The target is a solute-binding protein family 3/N-terminal domain-containing protein from Gammaproteobacteria.

Target sequence: MKSNLIVFVFIALFSTTVQSEVSVFALDIPGLHQKDGKGEYDKIISKAVVQSGKAKVVVLPPARAEAEFTKCNNCCLSPANKNPDFYEYGDNVVVTKAMSVAKVYIFTGKGEAIISDLKGLAGKNVGARNGMPYGKKFDASGISPKLVSDIKTNIKKIDSGRIDAFIAYYPDAYTVFEELGIDPYPHDVEHPIAVHPDSLICRGTGAGFIKEFNAAVH

Starting binder: FKLVRMPGFNPADDGDLRDAIRDFNEALRDLQRVLNSGDIDPDDVEVLLENLDKYYILIDAGVKARQ

Predicted starting complex, target first:
Amino acid sequence: MKSNLIVFVFIALFSTTVQSEVSVFALDIPGLHQKDGKGEYDKIISKAVVQSGKAKVVVLPPARAEAEFTKCNNCCLSPANKNPDFYEYGDNVVVTKAMSVAKVYIFTGKGEAIISDLKGLAGKNVGARNGMPYGKKFDASGISPKLVSDIKTNIKKIDSGRIDAFIAYYPDAYTVFEELGIDPYPHDVEHPIAVHPDSLICRGTGAGFIKEFNAAVH
Amino acid sequence: FKLVRMPGFNPADDGDLRDAIRDFNEALRDLQRVLNSGDIDPDDVEVLLENLDKYYILIDAGVKARQ
């Protein structure tokens, strides 16, 4: 009778602890998600769910992060949201509380006029980072951007006159400007062309994971 | 090159797999055009390689869903 009770206690204790680690596929974004883990979103996610062993962050180029999220389960994409103007994931994903807010701006060359809207880009050579969502209004604008892999390449091209403007996110672009020790390029601070809540979107993680993340985000 | 919303992809959907194959072939044709241009822009090559990598991952997922 005692030996059977000990066996049940051992089995019950061991069988209650199996947990699957959530994969967070993160877009490599200067200052937000970095391979060294020092981005602002890396730190938020680490405190919320990584330090407790419930998740890991995998920082990838934007197009690759999207592709990995598309095929995964028990996973999240960061940063993302459920705005159908920017994402087509529908009801298959659950969105968390936002970690922050990002803005999309048009940047022009040093000493050039500010452009505040997409109509002002007509006939101009426009740079944009590959794999970033800029929304249905941009997609419908008829602008065929010159794609680049990072914001630094936009800067090189605008300085050389190979593009007239580039589309980029705040705070991402500002992080790059600071890293290079340069002033921000002209843009209309008061009129971003889009504003994004930056959340996780998750597939198959369960409600407990979402609640734990949300409880840790201020 | 395409600049669109982040579309969904269902590995089990034949239409999505065919679209990924089409997009891979388009990116490959664009890469051939850039390499044949006589003035190769390395920034264009880098973007095309990023897209080929993405579409490879999607196609591979589609093949695996059918095994």

All structures and binding effects here are computer predictions, not measurements.

What does K54→V do in the binder's second helix?

Prediction: The candidate ranks far better than the start and becomes the running best. K54 lies against the target's A63 and A67 and forms a salt bridge with E66. Valine keeps only A63, while the binder's N-terminal loop gains contacts with the target's N130 and G131. An uncharged side chain probably suits this alanine patch enough to outweigh the lost bridge.

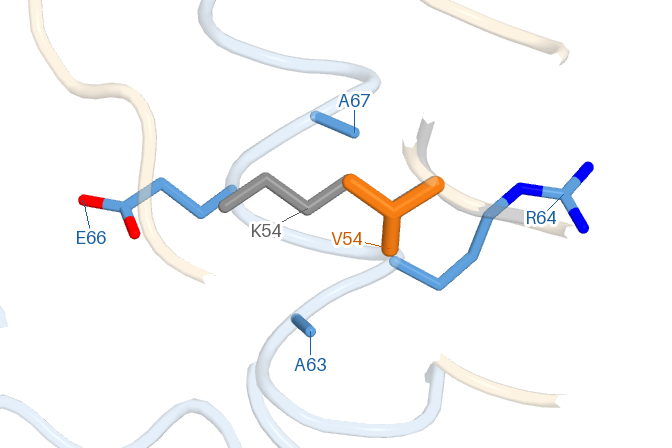
K54→V beside A63, R64, E66 and A67, with the old side chain gray, the new one orange and target residues blue. These views use one predicted model apiece and draw its polar contacts as dashes; the text follows the consensus of the predictions, so the two can differ.

What happens with E50→R in the same helix?

Prediction: It scores far below the running best. E50 hydrogen-bonds to the target's N130 and S149; with arginine, the binder cannot be placed reliably. A longer, positive side chain likely cannot stand in for glutamate's hydrogen-bond acceptors.

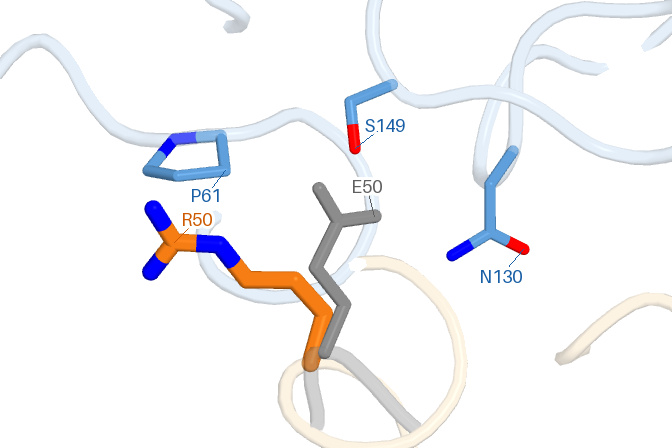
E50→R near the target's P61, N130 and S149.

How do F1→A, R5→E and D43→Y fare together?

Prediction: They rank far worse, leaving the binding arrangement uncertain. In the running best, F1 grazes the target's L147, R5 pairs with its E66, and D43 with its K157. Glutamate could repel E66 and tyrosine cannot form a salt bridge, but the effects are inseparable here.

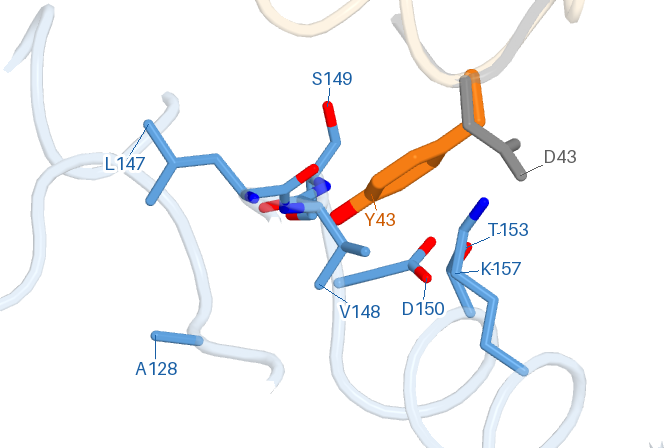
D43→Y laid onto the earlier design's pose, near the target's S149, T153 and K157.

What about L3→F in the N-terminal loop?

Prediction: It ranks about level, so leucine stays. Both side chains rest on the target's N130, Y134 and L147, and the binder's P7 loses its contact with Y89. The ring finds no new partner.

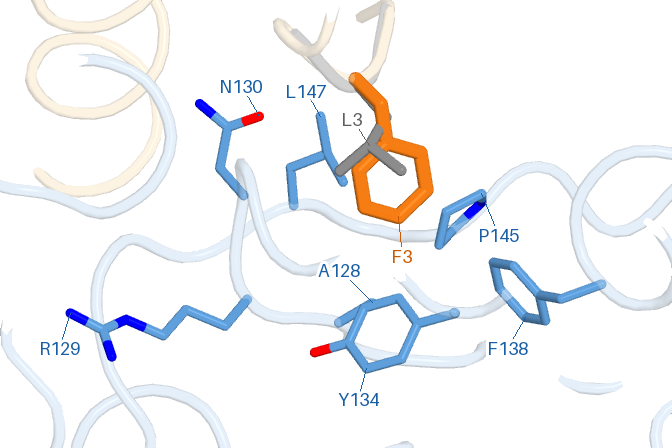
L3→F among the target's N130, Y134 and L147.

And P7→L with F9→W, further along that loop?

Prediction: The ranking is essentially unchanged, and neither swap is kept. Position 7 shifts from the target's E88 and Y89 to Y87 and E88, while tryptophan meets T70 as phenylalanine does. The larger residues seem mostly to trade one contact for another.

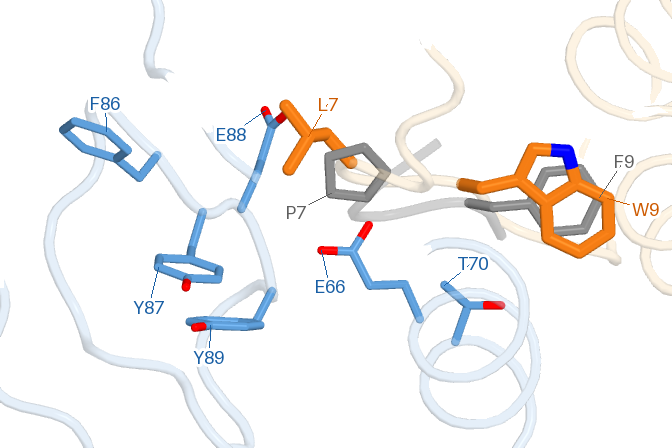
P7→L and F9→W by the target's T70, Y87, E88 and Y89.

What comes of combining D41→Q, D43→Q and V54→Y?

Prediction: The candidate scores far below the running best and has no dependable docked position. Glutamines remove the charges that pair D41 with the target's K146 and K157, and D43 with K157. That is a plausible cause, though V54, beside the target's A63, changes too.

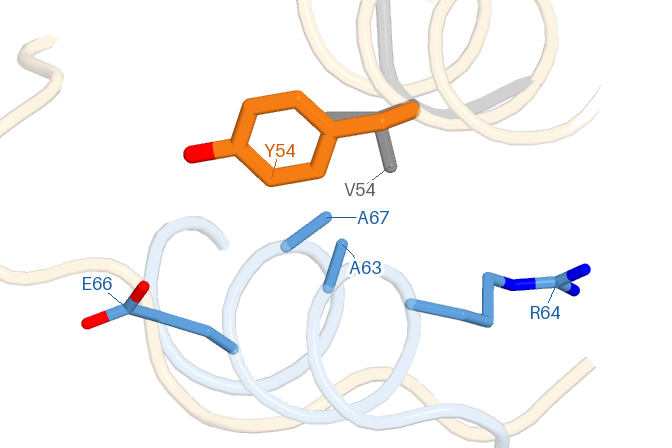
V54→Y laid onto the earlier design's pose, beside the target's A63, R64, E66 and A67.

How does L3→F do alongside D23→L, in the first helix?

Prediction: The pair is predicted to strengthen binding and gives a new running best. Position 3 leaves the target's Y134 and L147 for A63 and G131, keeping N130, while the binder's V4 and R5 lose contacts. Position 23 has no lasting target contact either way. L3→F alone makes no difference, so D23→L or the combination may be responsible; the contacts do not show how.

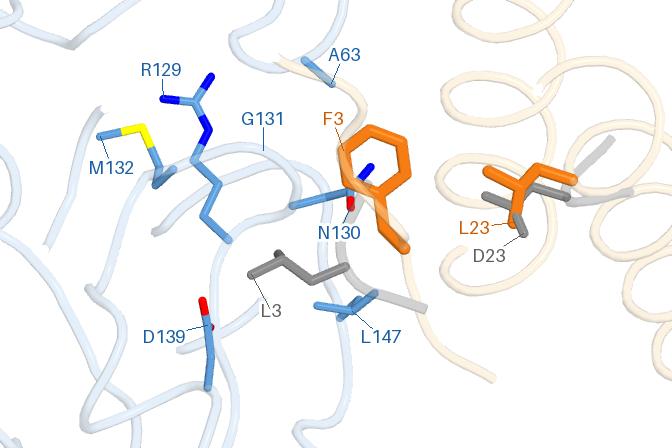
L3→F and D23→L, with the target's A63, N130, G131 and L147.

What follows from M6→N and F9→W?

Prediction: This candidate ranks worse. Position 6 exchanges a faint contact with the target's T70 for one with E88, and position 9 only brushes T70 before and after. The loop rearranges, with F3 losing the target's A63, N130 and G131, which may outweigh its new contacts at A63 and E66.

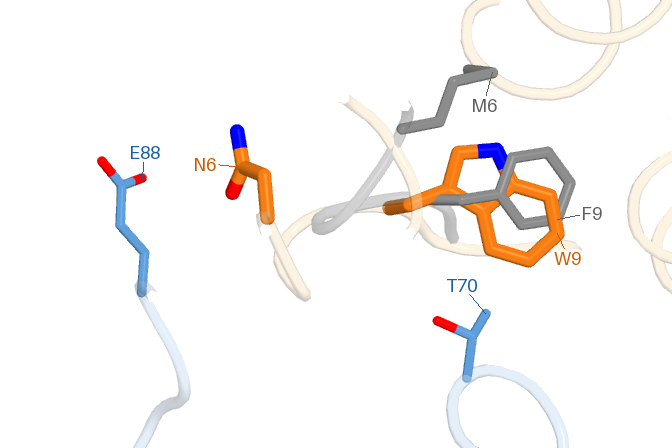
M6→N and F9→W near the target's T70 and E88, with the old binder laid onto the new pose.

Where do F3→R, G8→K and D41→W lead?

Prediction: Together they are expected to weaken binding. R3 gains a salt bridge to the target's D139, and K8 leans on E88. But W41 merely rests against K157 and R162, where aspartate pairs with both and with K146. The binder's D43 and D44 lose their bridges too, so disruption of this acidic cluster may be the cost.

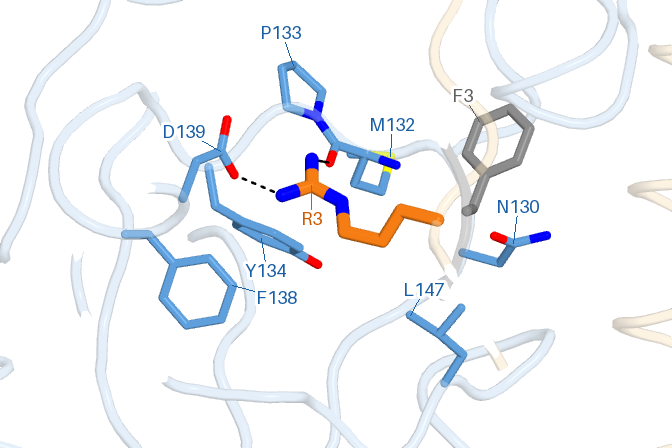
F3→R near the target's M132, D139 and L147.

What is the effect of F9→L, D43→S and E46→W?

Prediction: The result scores below the running best. Serine offers a hydrogen bond to the target's K157 in place of D43's salt bridges to K156 and K157. W46 only skims S149, which glutamate lies against, and position 9 remains marginal. Lost charge pairing is again a likely contributor.

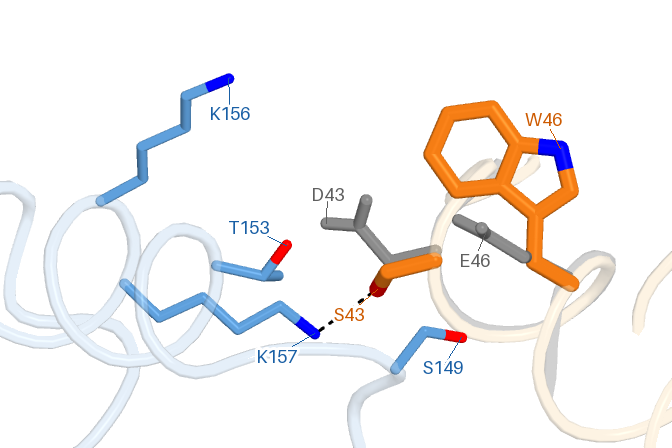
D43→S and E46→W by the target's S149, T153, K156 and K157.

How does K2→F fare with I57→Y?

Prediction: It ranks worse. Position 2 stays at the fringe, near the target's L147. Y57 keeps isoleucine's contacts with R64, E68 and K71, adds A67, and hydrogen-bonds to E68 and K71. These richer contacts do not explain the decline.

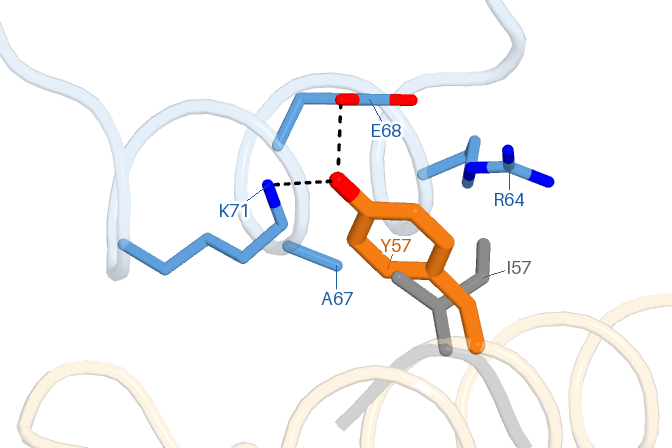
I57→Y against the target's R64, A67, E68 and K71.

What if F3→L, R18→Q and V54→Y come together?

Prediction: The candidate scores above the running best and replaces it. Y54 covers the target's A63, E66 and A67, where valine meets only the alanines. The restored L3 makes only light contact, and position 18 stays off the interface. The binder's R5 gains hydrogen bonds to the backbone of G131 and M132, and L58 reaches T70.

The broad ring may help, though no swap is isolated. Its acceptance here also points to the lost aspartates as the trouble in the earlier V54→Y candidate.

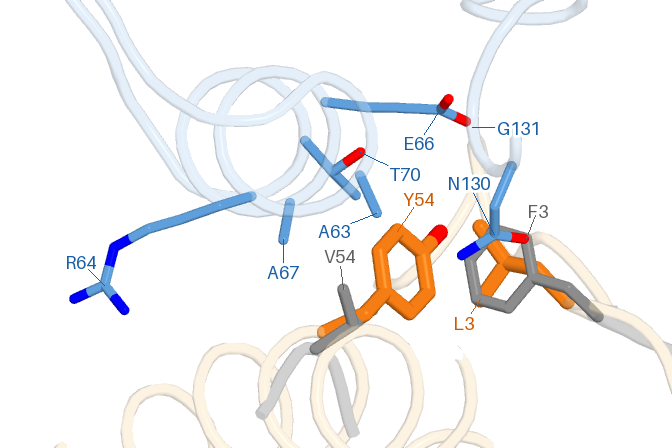
V54→Y and F3→L with the target's A63, E66, A67, N130 and G131.

What do R5→V and I57→L do?

Prediction: They are predicted to weaken binding greatly. R5 forms a salt bridge with the target's E66 and hydrogen-bonds to the backbone of G131 and M132; short, nonpolar valine holds on to nothing. L57 loses E68 but keeps R64, A67 and K71, so the arginine looks like the greater loss.

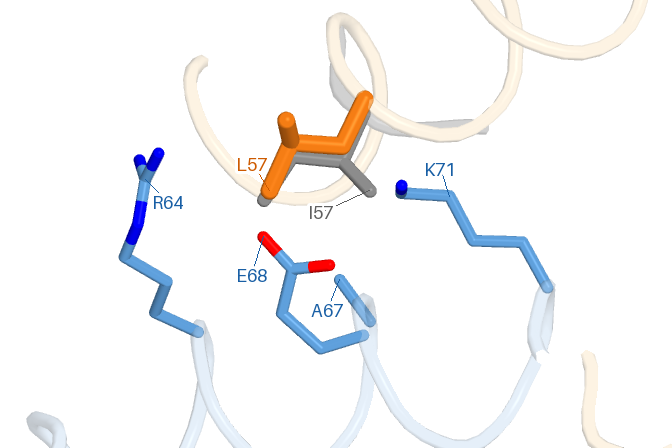
I57→L beside the target's R64, A67, E68 and K71.

How about R5→Y, D41→W and V47→Q?

Prediction: The candidate ranks far worse, with no trustworthy placement on the target. It removes R5's charge opposite the target's E66 and D41's opposite K146 and K157. It also puts a polar amide where V47 nestles against N130, L147 and V148. Any of these could contribute.

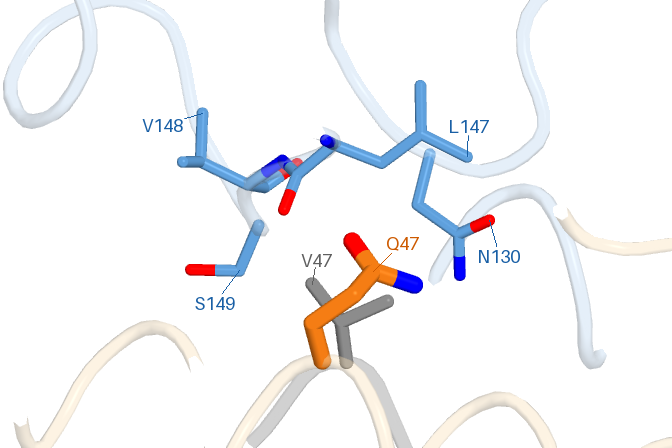
V47→Q near the target's N130, L147, V148 and S149.

What happens to the second helix with E50→H, L58→F and A61→I?

Prediction: This version scores far below the running best. Histidine loses E50's hydrogen bonds to the target's N130 and S149, and the binder's R5 lets go of G131 and M132. F58 still meets the target's A67 and T70, and I61 still meets K71. The lost hydrogen bonds seem the likelier cause, though added bulk may matter.

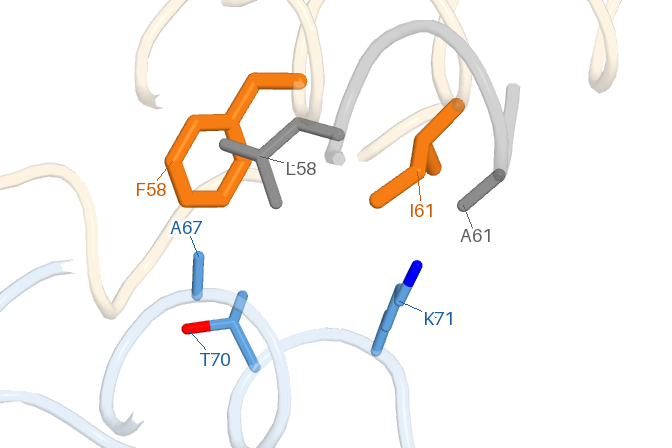
L58→F and A61→I against the target's A67, T70 and K71.

And with F1→H, E46→W and E50→L?

Prediction: The combination ranks worse. Position 1 remains peripheral, and W46 loosens the contact with the target's S149. L50 touches the target's P61 but cannot make glutamate's hydrogen bonds. The binder's D41 and D43 also lose bridges to K146 and K157 respectively, so the decline may reflect weaker polar anchoring.

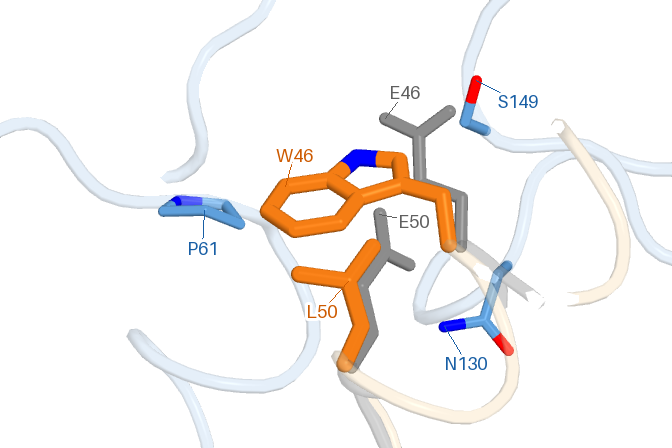
E50→L and E46→W near the target's P61, N130 and S149.

What does E46→Q do alone?

Prediction: It scores about the same and is not kept. Glutamine touches the target's S149 more lightly than glutamate, suggesting that neither this charge nor close contact is essential.

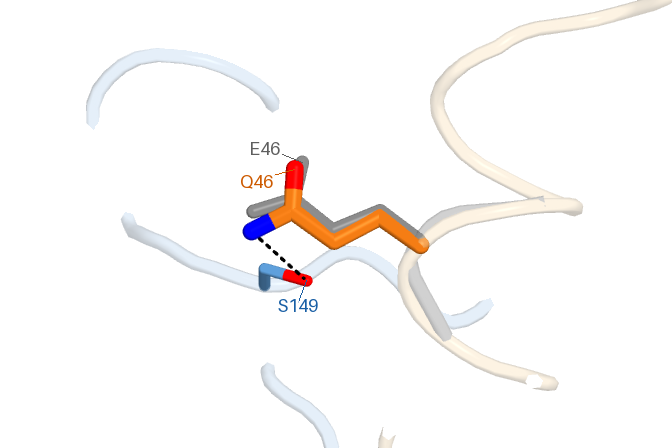
E46→Q beside the target's S149.

What about N51→Q?

Prediction: The ranking barely moves, and asparagine stays. Both amides hydrogen-bond to the target's N130, so the extra length appears tolerated.

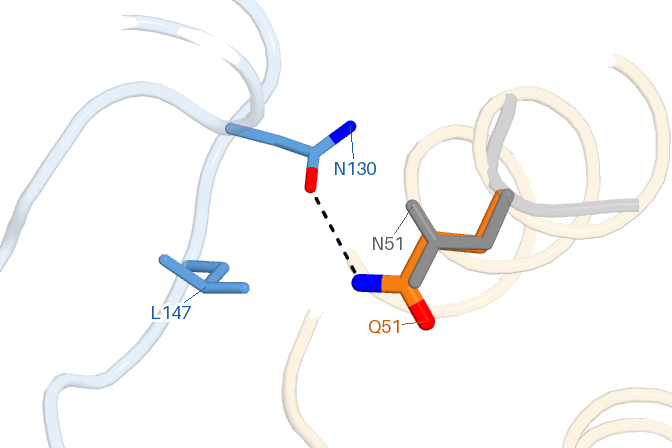
N51→Q by the target's N130 and L147.

Which design comes out on top?

The candidate made with F3→L, R18→Q and V54→Y ranks far better than the start and has a confidently predicted interface. Its net swaps are R18→Q, D23→L and K54→Y.

Final binder: FKLVRMPGFNPADDGDLQDAIRLFNEALRDLQRVLNSGDIDPDDVEVLLENLDYYYILIDAGVKARQ

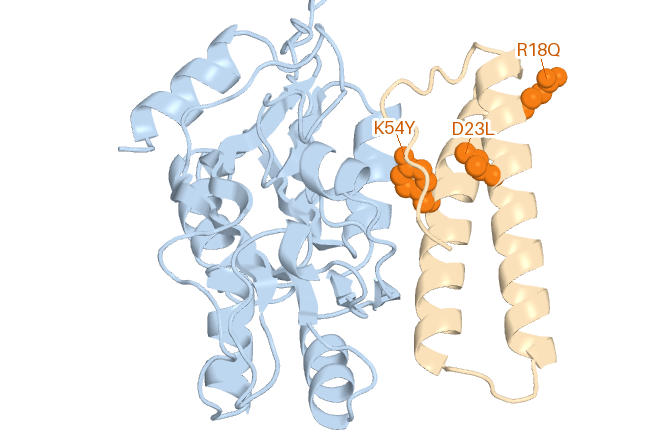
The final complex, with the target pale blue, the binder pale orange and side chains that differ from the start as orange spheres.

What does this target want from a binder?

The predictions favor an uncharged residue at binder position 54, over the target's A63 and A67: valine gives a large gain alone, and tyrosine features in the best design. Nonpolar I57, L58 and A61 continue along that target helix, V47 sits against L147 and V148, and D53 pairs with R64.

They also favor glutamate at 50 and an amide at 51 for hydrogen bonds around the target's N130, arginine at 5 for E66 and the nearby backbone, and acidic residues at 41, 43 and 44 facing K146 and K157. Binder position 3 accepts leucine or phenylalanine, and 46 accepts glutamine.

They disfavor arginine at 50 and lysine at 54. Every candidate that replaces R5, D41, D43 or E50 ranks worse, though mostly with other swaps present, and added bulk at 46, 57, 58 or 61 brings no predicted gain in the combinations tried.